# Mutating a nanobody against a bacterial DUF4296 domain-containing protein

Target sequence: MFQEFFLKKMLQSKGVSADQIDFFLDLIKKNPDLFQKIASEIEQKMKSEGKSEMQAAQEVMGKYKDDLAKIASK

Starting nanobody, numbered sequentially along the chain: EVQLVESGGGVVQPGRSLRLSCAASGFNFEGYFMHWVRQAPGKGLEWIGNIAIFGIAIYNPSLKSLVTISRDDSTNTLYLQMNSLRAEDTAIYYCARSRSYRGYFDYWGKGTLVTVSS

Here is the predicted structure of the unmutated complex.
Amino acid sequence: MFQEFFLKKMLQSKGVSADQIDFFLDLIKKNPDLFQKIASEIEQKMKSEGKSEMQAAQEVMGKYKDDLAKIASK
Amino acid sequence: EVQLVESGGGVVQPGRSLRLSCAASGFNFEGYFMHWVRQAPGKGLEWIGNIAIFGIAIYNPSLKSLVTISRDDSTNTLYLQMNSLRAEDTAIYYCARSRSYRGYFDYWGKGTLVTVSS
Repeated sequence: MFQEFFLKKMLQSKGVSADQIDFFLDLIKKNPDLFQKIASEIEQKMKSEGKSEMQAAQEVMGKYKDDLAKIASK
Repeated sequence: EVQLVESGGGVVQPGRSLRLSCAASGFNFEGYFMHWVRQAPGKGLEWIGNIAIFGIAIYNPSLKSLVTISRDDSTNTLYLQMNSLRAEDTAIYYCARSRSYRGYFDYWGKGTLVTVSS
């Protein structure tokens, strides 16, 4: 499943700091439904476009960046 | 060696727009929160906003409608778009980095001066 485990591993592999990973784990707790939607869209993009997990994450997270910023601002 | 170099400052007329750049080198740019901060003449530092990986930007509420922060992780460049500039936007604009969302800035650029005058 993509959820917290896969997000953590993907970001760790890119060299993202533990503090930035914790920022995203907190966002997941605040709106898990949005992150289920994000995870589904990442998987679909990987399958249909042949992109890596990180490339797909970049595109899908970027699509929802304003929604994510709203959550982080609370 | 960590470097943050701001550019794009200058004299601009009120009401105009301006985009500032911050070129980063010597560190894993994607791994950091990046910030814009400004200091008007005779004033303290004012935080403009920050941006995380994936382009998630958080703004000082008083400036939110006037600015947009973006980052290009492929070129290690941070941007600040400012619109409808006013005389009170005259300041030295700095980019900075932090490891954590709420942590201290551990490196700052030298700044770029923006002067808004007719």

All structures and binding effects here are computed rather than measured, and may be mistaken.

## Step 1: E30K+G31Y

In the binder's CDR1, E30 forms a salt bridge with target K14, and the G31 backbone hydrogen-bonds to target Q20. The modelled interface after E30K+G31Y is plausibly less stable, so the starting design remains the running best. No reliable pose emerges; repulsion from K14 or crowding at position 31 could be responsible.

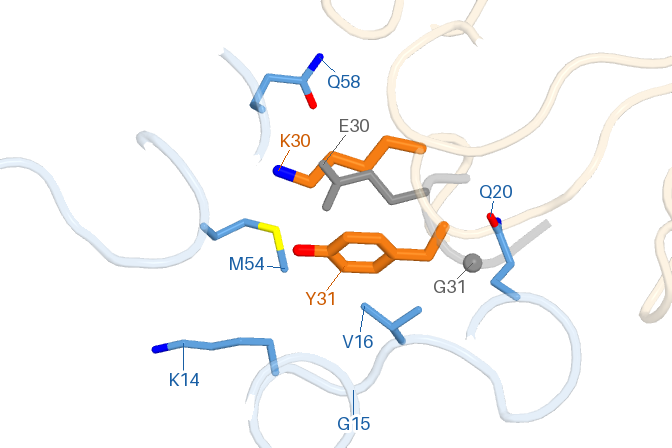
E30K+G31Y near target K14 and Q20, with old side chains gray, new ones orange and target residues blue. Only one of the repeated predictions is pictured each time, with dashes for its possible hydrogen bonds; the text goes by what most predictions agree on, which may be fewer bonds.

## Step 2: I53T+F54V

In CDR2, I53 contacts target Q20 and F24, while F54 nestles among target L11, F24, M54, Q58 and M61. Relative to the running best, I53T+F54V is predicted to strongly disfavor complex formation, and is dropped. The pose is uncertain, but both smaller side chains probably leave hydrophobic surface uncovered.

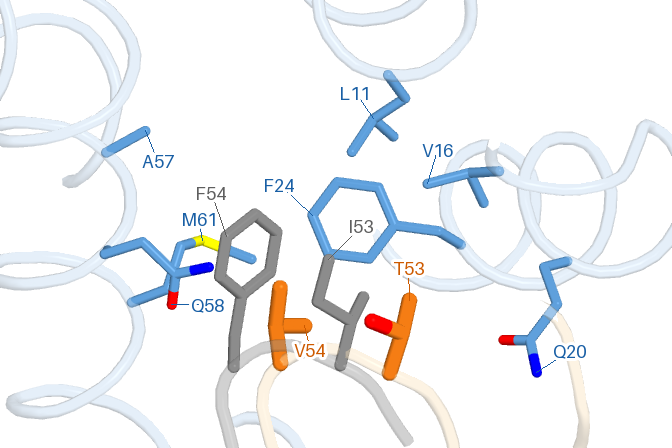
I53T+F54V with target L11, Q20, F24 and M61.

## Step 3: A52D+A57S

Binder A52 grazes target Q20 and F23, and binder A57 grazes target A69. The A52D+A57S variant is a much weaker predicted binder and is discarded. With no dependable structure, I can only suspect the cost of burying a carboxylate beside an aromatic ring.

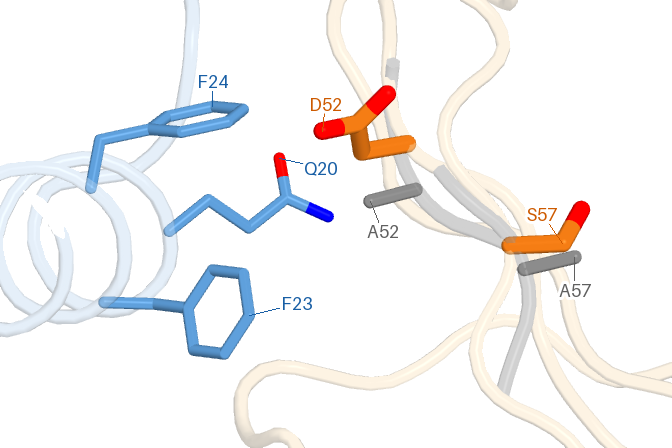
A52D+A57S with target Q20, F23 and F24.

## Step 4: G31D+F54Q+I56Q

Binder G31 bonds to target Q20, binder F54 covers the target's L11/F24/M61 patch, and binder I56 lies against target F24, K65, L68 and A69. The prediction classes G31D+F54Q+I56Q as sharply affinity-reducing, and it is set aside. Its placement is unresolved, though polar glutamines seem poor partners for such greasy surfaces.

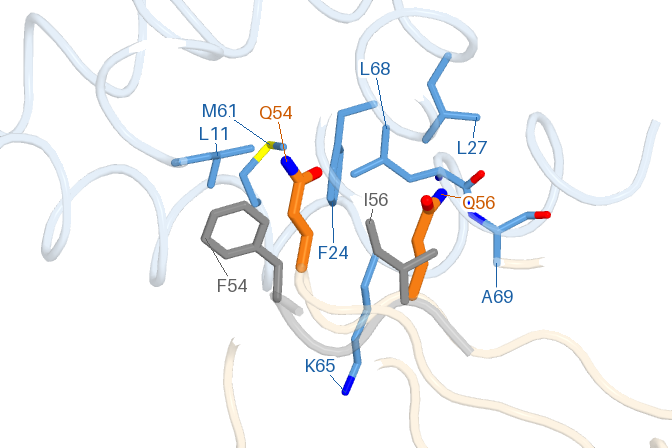
F54Q+I56Q overlaid on the earlier pose, with target F24, M61 and L68.

## Step 5: G31Y+I56L+A57T

Binder G31 meets target Q20, while binder I56 and, marginally, A57 reach the target helix carrying A69. Swap in G31Y+I56L+A57T and the nanobody ends up a far weaker predicted binder, so the running best stands. No pose is convincing; tyrosine's bulk or leucine's different branching might spoil the fit.

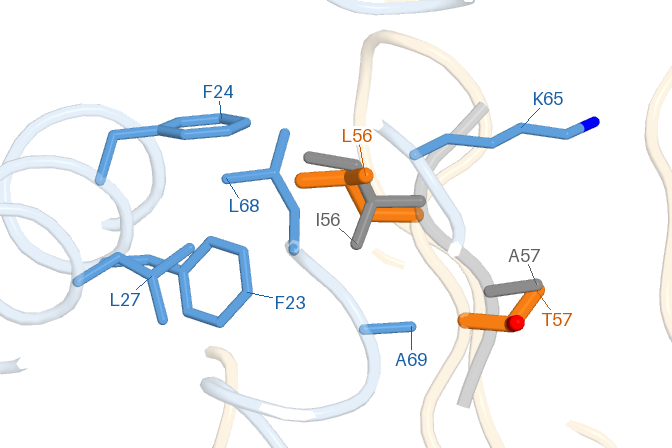
I56L+A57T with target F24, K65, L68 and A69.

## Step 6: G31Y+F54R

Binder G31 offers its backbone to target Q20, and F54 its ring to the patch around target M61. If you make G31Y+F54R, computed binding goes down steeply, and neither is kept. The geometry is uncertain, but arginine would bring charge to a largely apolar site, and tyrosine may crowd CDR1.

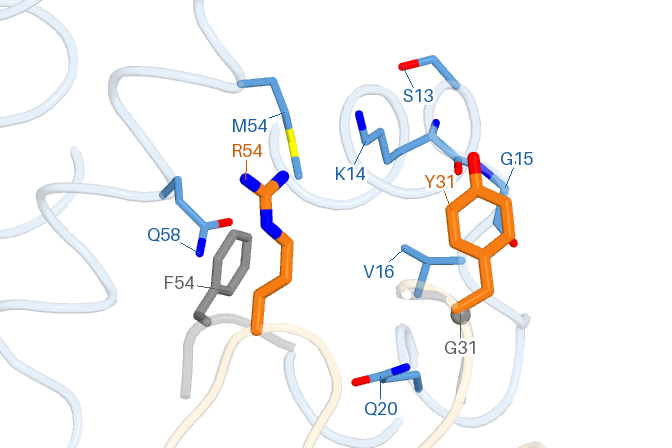
G31Y+F54R overlaid on the earlier pose, with target K14, Q20, M54 and Q58.

## Step 7: G31S+F54L

These mutations replace the same glycine by target Q20 and the same ring over target L11, F24 and M61. The predicted interface after G31S+F54L is plausibly less stable, and the pair is dropped. There is again no trustworthy pose, but the milder loss may reflect leucine preserving some hydrophobic contact.

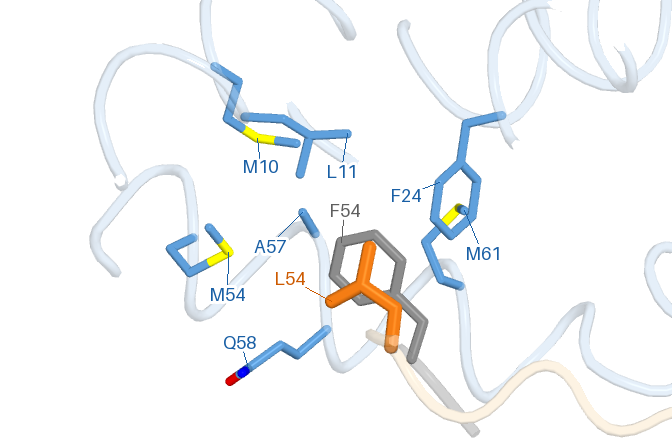
F54L with target L11, F24 and M61.

## Step 8: A57P+R99Y+S100I

Binder A57 skims target A69; in CDR3, the R99 backbone bonds to target S17 and S100 rests on target D19. Relative to the running best, A57P+R99Y+S100I seems to disfavor complex formation in the model, and is left behind. Lacking a firm pose, I would guess that proline strains CDR2 or that the more hydrophobic CDR3 suits this polar edge poorly.

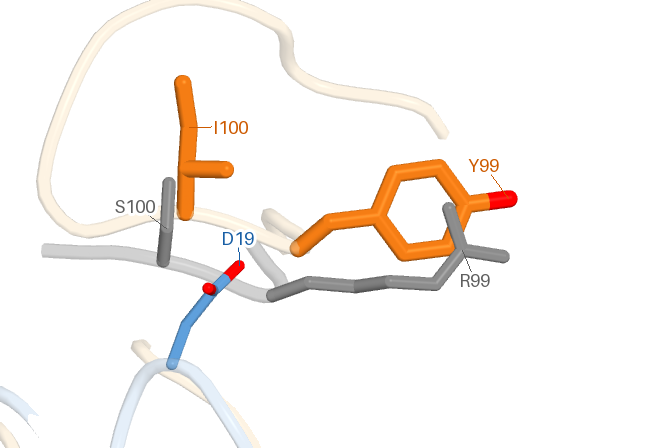
R99Y+S100I with target D19.

## Step 9: Y32N+F54T+Y101V

Binder Y32 brushes target Q20, F54 covers the hydrophobic patch, and Y101 leans on target F23. The Y32N+F54T+Y101V variant is expected to be a far weaker binder and goes no further. It cannot be placed reliably; of the rings removed, the extensively packed F54 is probably missed most.

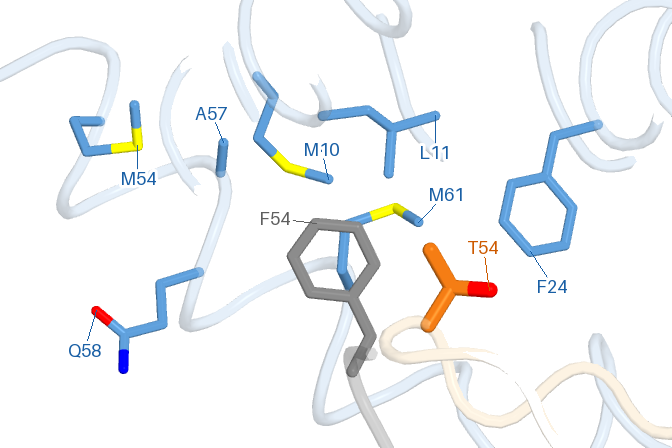
F54T with target L11, F24, Q58 and M61.

## Step 10: G31A+A52V+S100I

Binder G31 bonds to target Q20, A52 lightly touches target Q20 and F23, and S100 meets target D19. G31A+A52V+S100I is predicted to be strongly affinity-reducing and is rejected. No clear pose results, but every mutation adds bulk, suggesting that at least one site has little room.

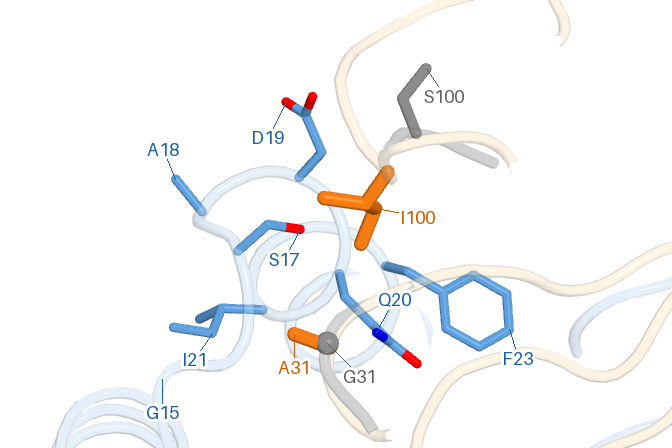
G31A+S100I overlaid on the earlier pose, with target S17, D19 and Q20.

## Step 11: S100H+Y101M

Binder S100 and Y101 sit against target D19 and F23, respectively. Swap in S100H+Y101M and predicted binding ends up much like that of the running best, which stays.

H100 adds a hydrogen bond to D19, and M101 keeps the F23 contact. Binder A52 also settles onto F23, while E30 loses its packing against target K14, so gains and losses may cancel.

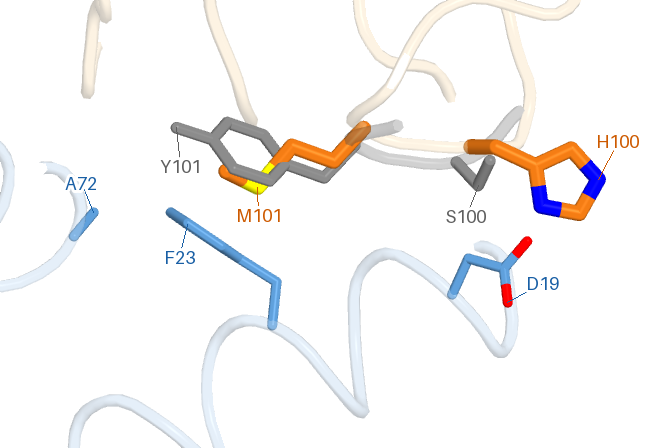
S100H+Y101M with target D19, F23 and A72.

## Step 12: F33W+A57V

Binder F33 lies across target Q20 and F23, while binder A57 hardly reaches target A69. If you make F33W+A57V, computed binding roughly stays put, and the pair is not adopted.

W33 keeps the packing and hydrogen-bonds to target D19, as does the binder's Y101 backbone; V57 remains peripheral. Binder A52 and I53 gain packing, but G31 loses its bond to Q20, perhaps offsetting those additions.

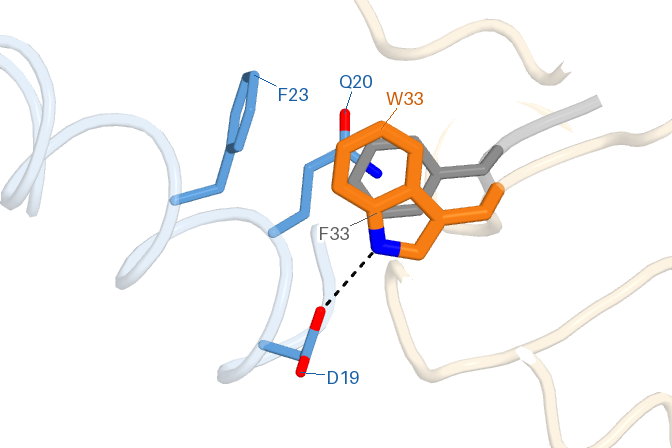
F33W with target D19, Q20 and F23.

## Step 13: I53F+F54S+S100Y

Binder I53 and F54 share target F24, and S100 touches target D19. The modelled interface after I53F+F54S+S100Y is plausibly far less stable, so nothing carries forward. The pose is undetermined, but serine probably leaves a gap that a ring at the neighboring position cannot fill.

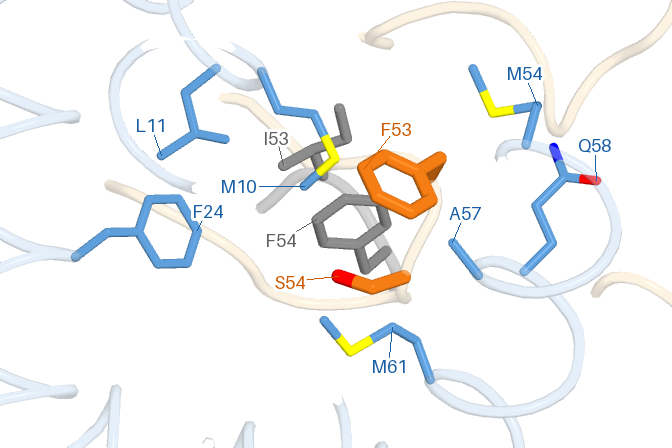
I53F+F54S with target L11, F24 and M61.

## Step 14: I56V+Y101R

Binder I56 contacts target F24, K65, L68 and A69, and Y101 contacts target F23. Relative to the running best, I56V+Y101R is predicted to favor complex formation, and it becomes the new running best.

V56 keeps those partners and adds F23, which R101 also touches. Binder A52 now packs against target Q20, F23 and F24. The shorter valine may let CDR2 seat more closely, although arginine's contribution cannot be separated.

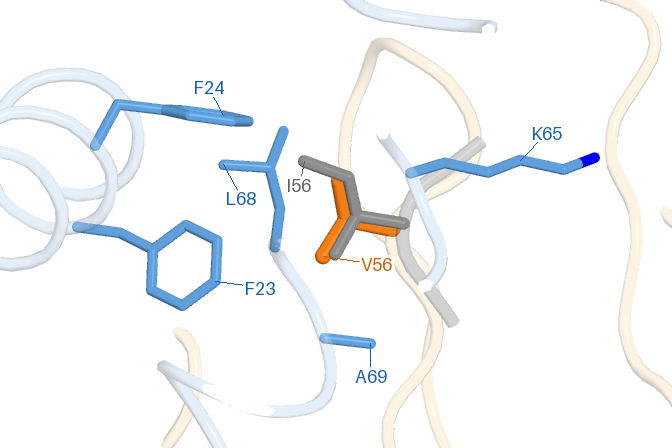
I56V with target F23, F24, K65, L68 and A69.

## Step 15: R99K+S100R+F105Y

Binder R99 bonds through its backbone to target S17, S100 rests on target D19, and F105 has no persistent contact. The R99K+S100R+F105Y variant is a stronger predicted binder than the running best and replaces it.

K99 retains the bond and adds packing on S17, R100 only brushes D19, and Y105 stays off the interface. Positive charge near D19 might help, though no salt bridge appears and no mutation is tested alone.

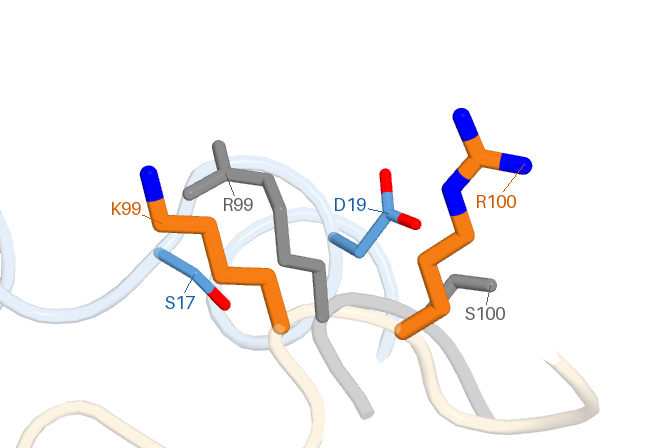
R99K+S100R with target S17 and D19.

## Step 16: E30W+R101M

Binder E30 pairs with target K14, and R101 lies on target F23. The prediction classes E30W+R101M as about affinity-neutral, leaving the running best unchanged.

W30 trades the salt bridge for a backbone hydrogen bond to target Q20 and packing on target M54 and Q58, possibly an even exchange. M101 still touches F23, which apparently accepts various long side chains.

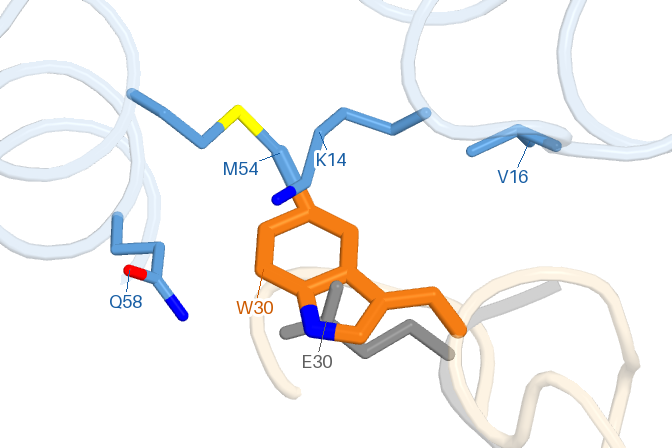
E30W with target K14, M54 and Q58.

## Step 17: F54Y+Y104G

Binder F54 contacts target L11, F24, M54, Q58 and M61, whereas Y104 makes no lasting contact. Swap in F54Y+Y104G and the nanobody ends up a stronger predicted binder; both are carried forward.

Y54 keeps every partner except target M54, and G104 gains none. The contacts do not explain the improvement, which could come from the hydroxyl or from altered CDR3 conformation.

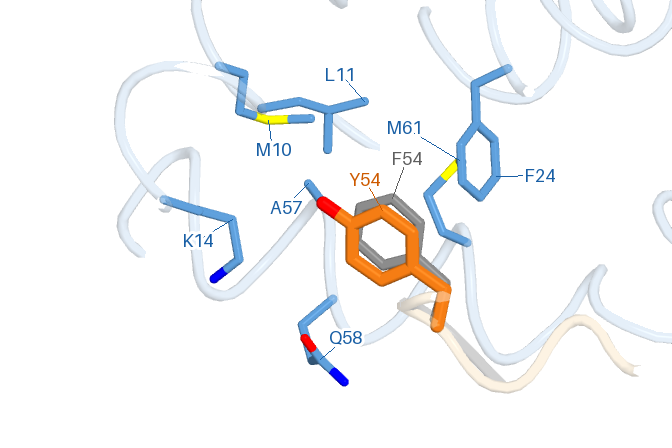
F54Y with target L11, F24, Q58 and M61.

## Step 18: N28T+Y54Q

Binder N28 hydrogen-bonds to the backbone of target K14, and Y54 covers the patch around target F24. If you make N28T+Y54Q, predicted binding falls sharply, so the running best holds. No credible pose is found. Losing the ring is the likely cause, echoing earlier steps, though losing N28's bond may contribute.

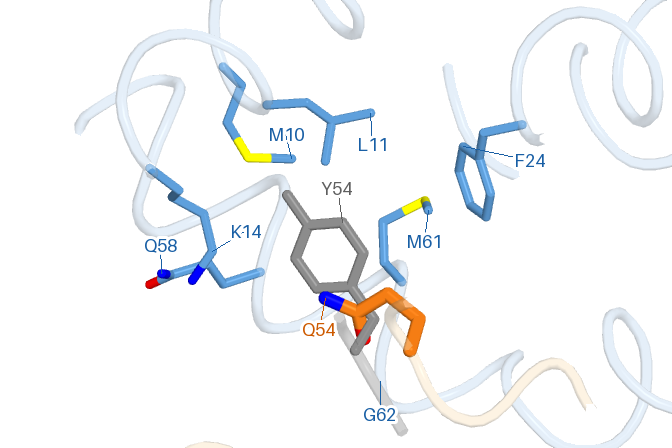
Y54Q with target L11, F24, Q58 and M61.

## Step 19: I53L+Y54F+V56I

Binder I53 now packs against target L11, K14, Q20 and F24, with binder Y54 and V56 also converging on F24. The computed interface after I53L+Y54F+V56I is plausibly less stable, and the variant is dropped.

L53 keeps its backbone bond to Q20 but packs only against F24. F54 adds target M54 and A57, and I56 retains valine's partners, yet binder A52 loses Q20 and F24, and F33 loses target D19. CDR2 may sit less snugly, though the mutations' effects cannot be separated.

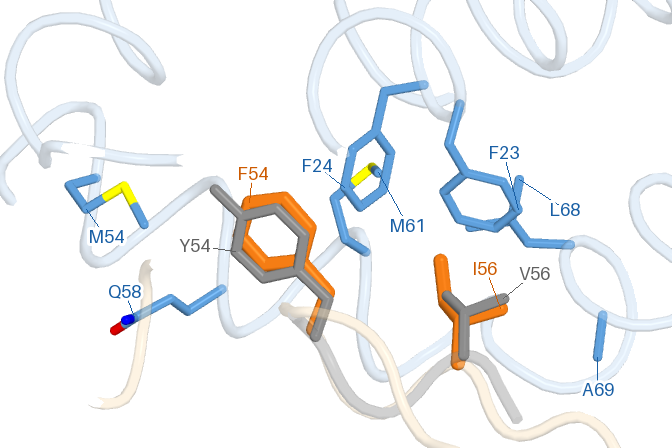
Y54F+V56I with target F23, F24, M61 and L68.

## The final design and what the target wants

The overall best comes from step 17. It carries F54Y+I56V+R99K+S100R+Y101R+Y104G+F105Y and is predicted to bind far better than the start.

Final sequence: EVQLVESGGGVVQPGRSLRLSCAASGFNFEGYFMHWVRQAPGKGLEWIGNIAIYGVAIYNPSLKSLVTISRDDSTNTLYLQMNSLRAEDTAIYYCARSKRRRGGYDYWGKGTLVTVSS

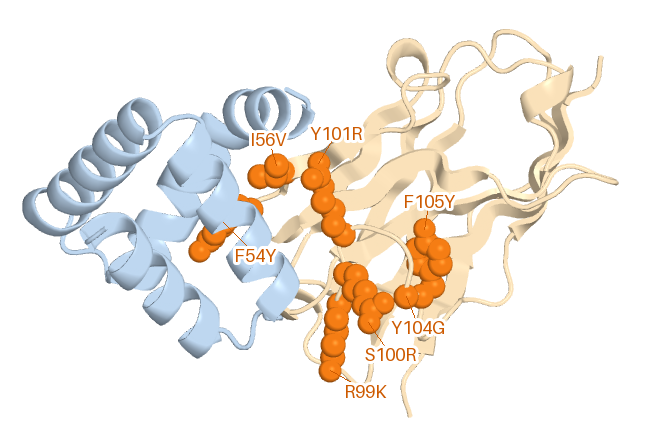
The final complex, with the target pale blue, the binder pale orange and side chains differing from the start as orange spheres.

The predictions favor a closely fitted, hydrophobic CDR2 around target F24. That means tyrosine or phenylalanine at binder position 54, isoleucine at 53, a small alanine at 52 and a compact valine at 56, with I58 against target A69 and A72. Target F23 takes an aromatic at binder 33 and a long side chain at 101.

At the polar edge, the favored design has N28 and E30 by target K14, and basic residues at 99 and 100 near target S17 and D19. Binder positions 30, 100 and 101 appear fairly tolerant.

The predictions argue against losing the ring at 54, replacing G31 or I53, or enlarging A52. Every such variant fares worse, although each also carries other mutations.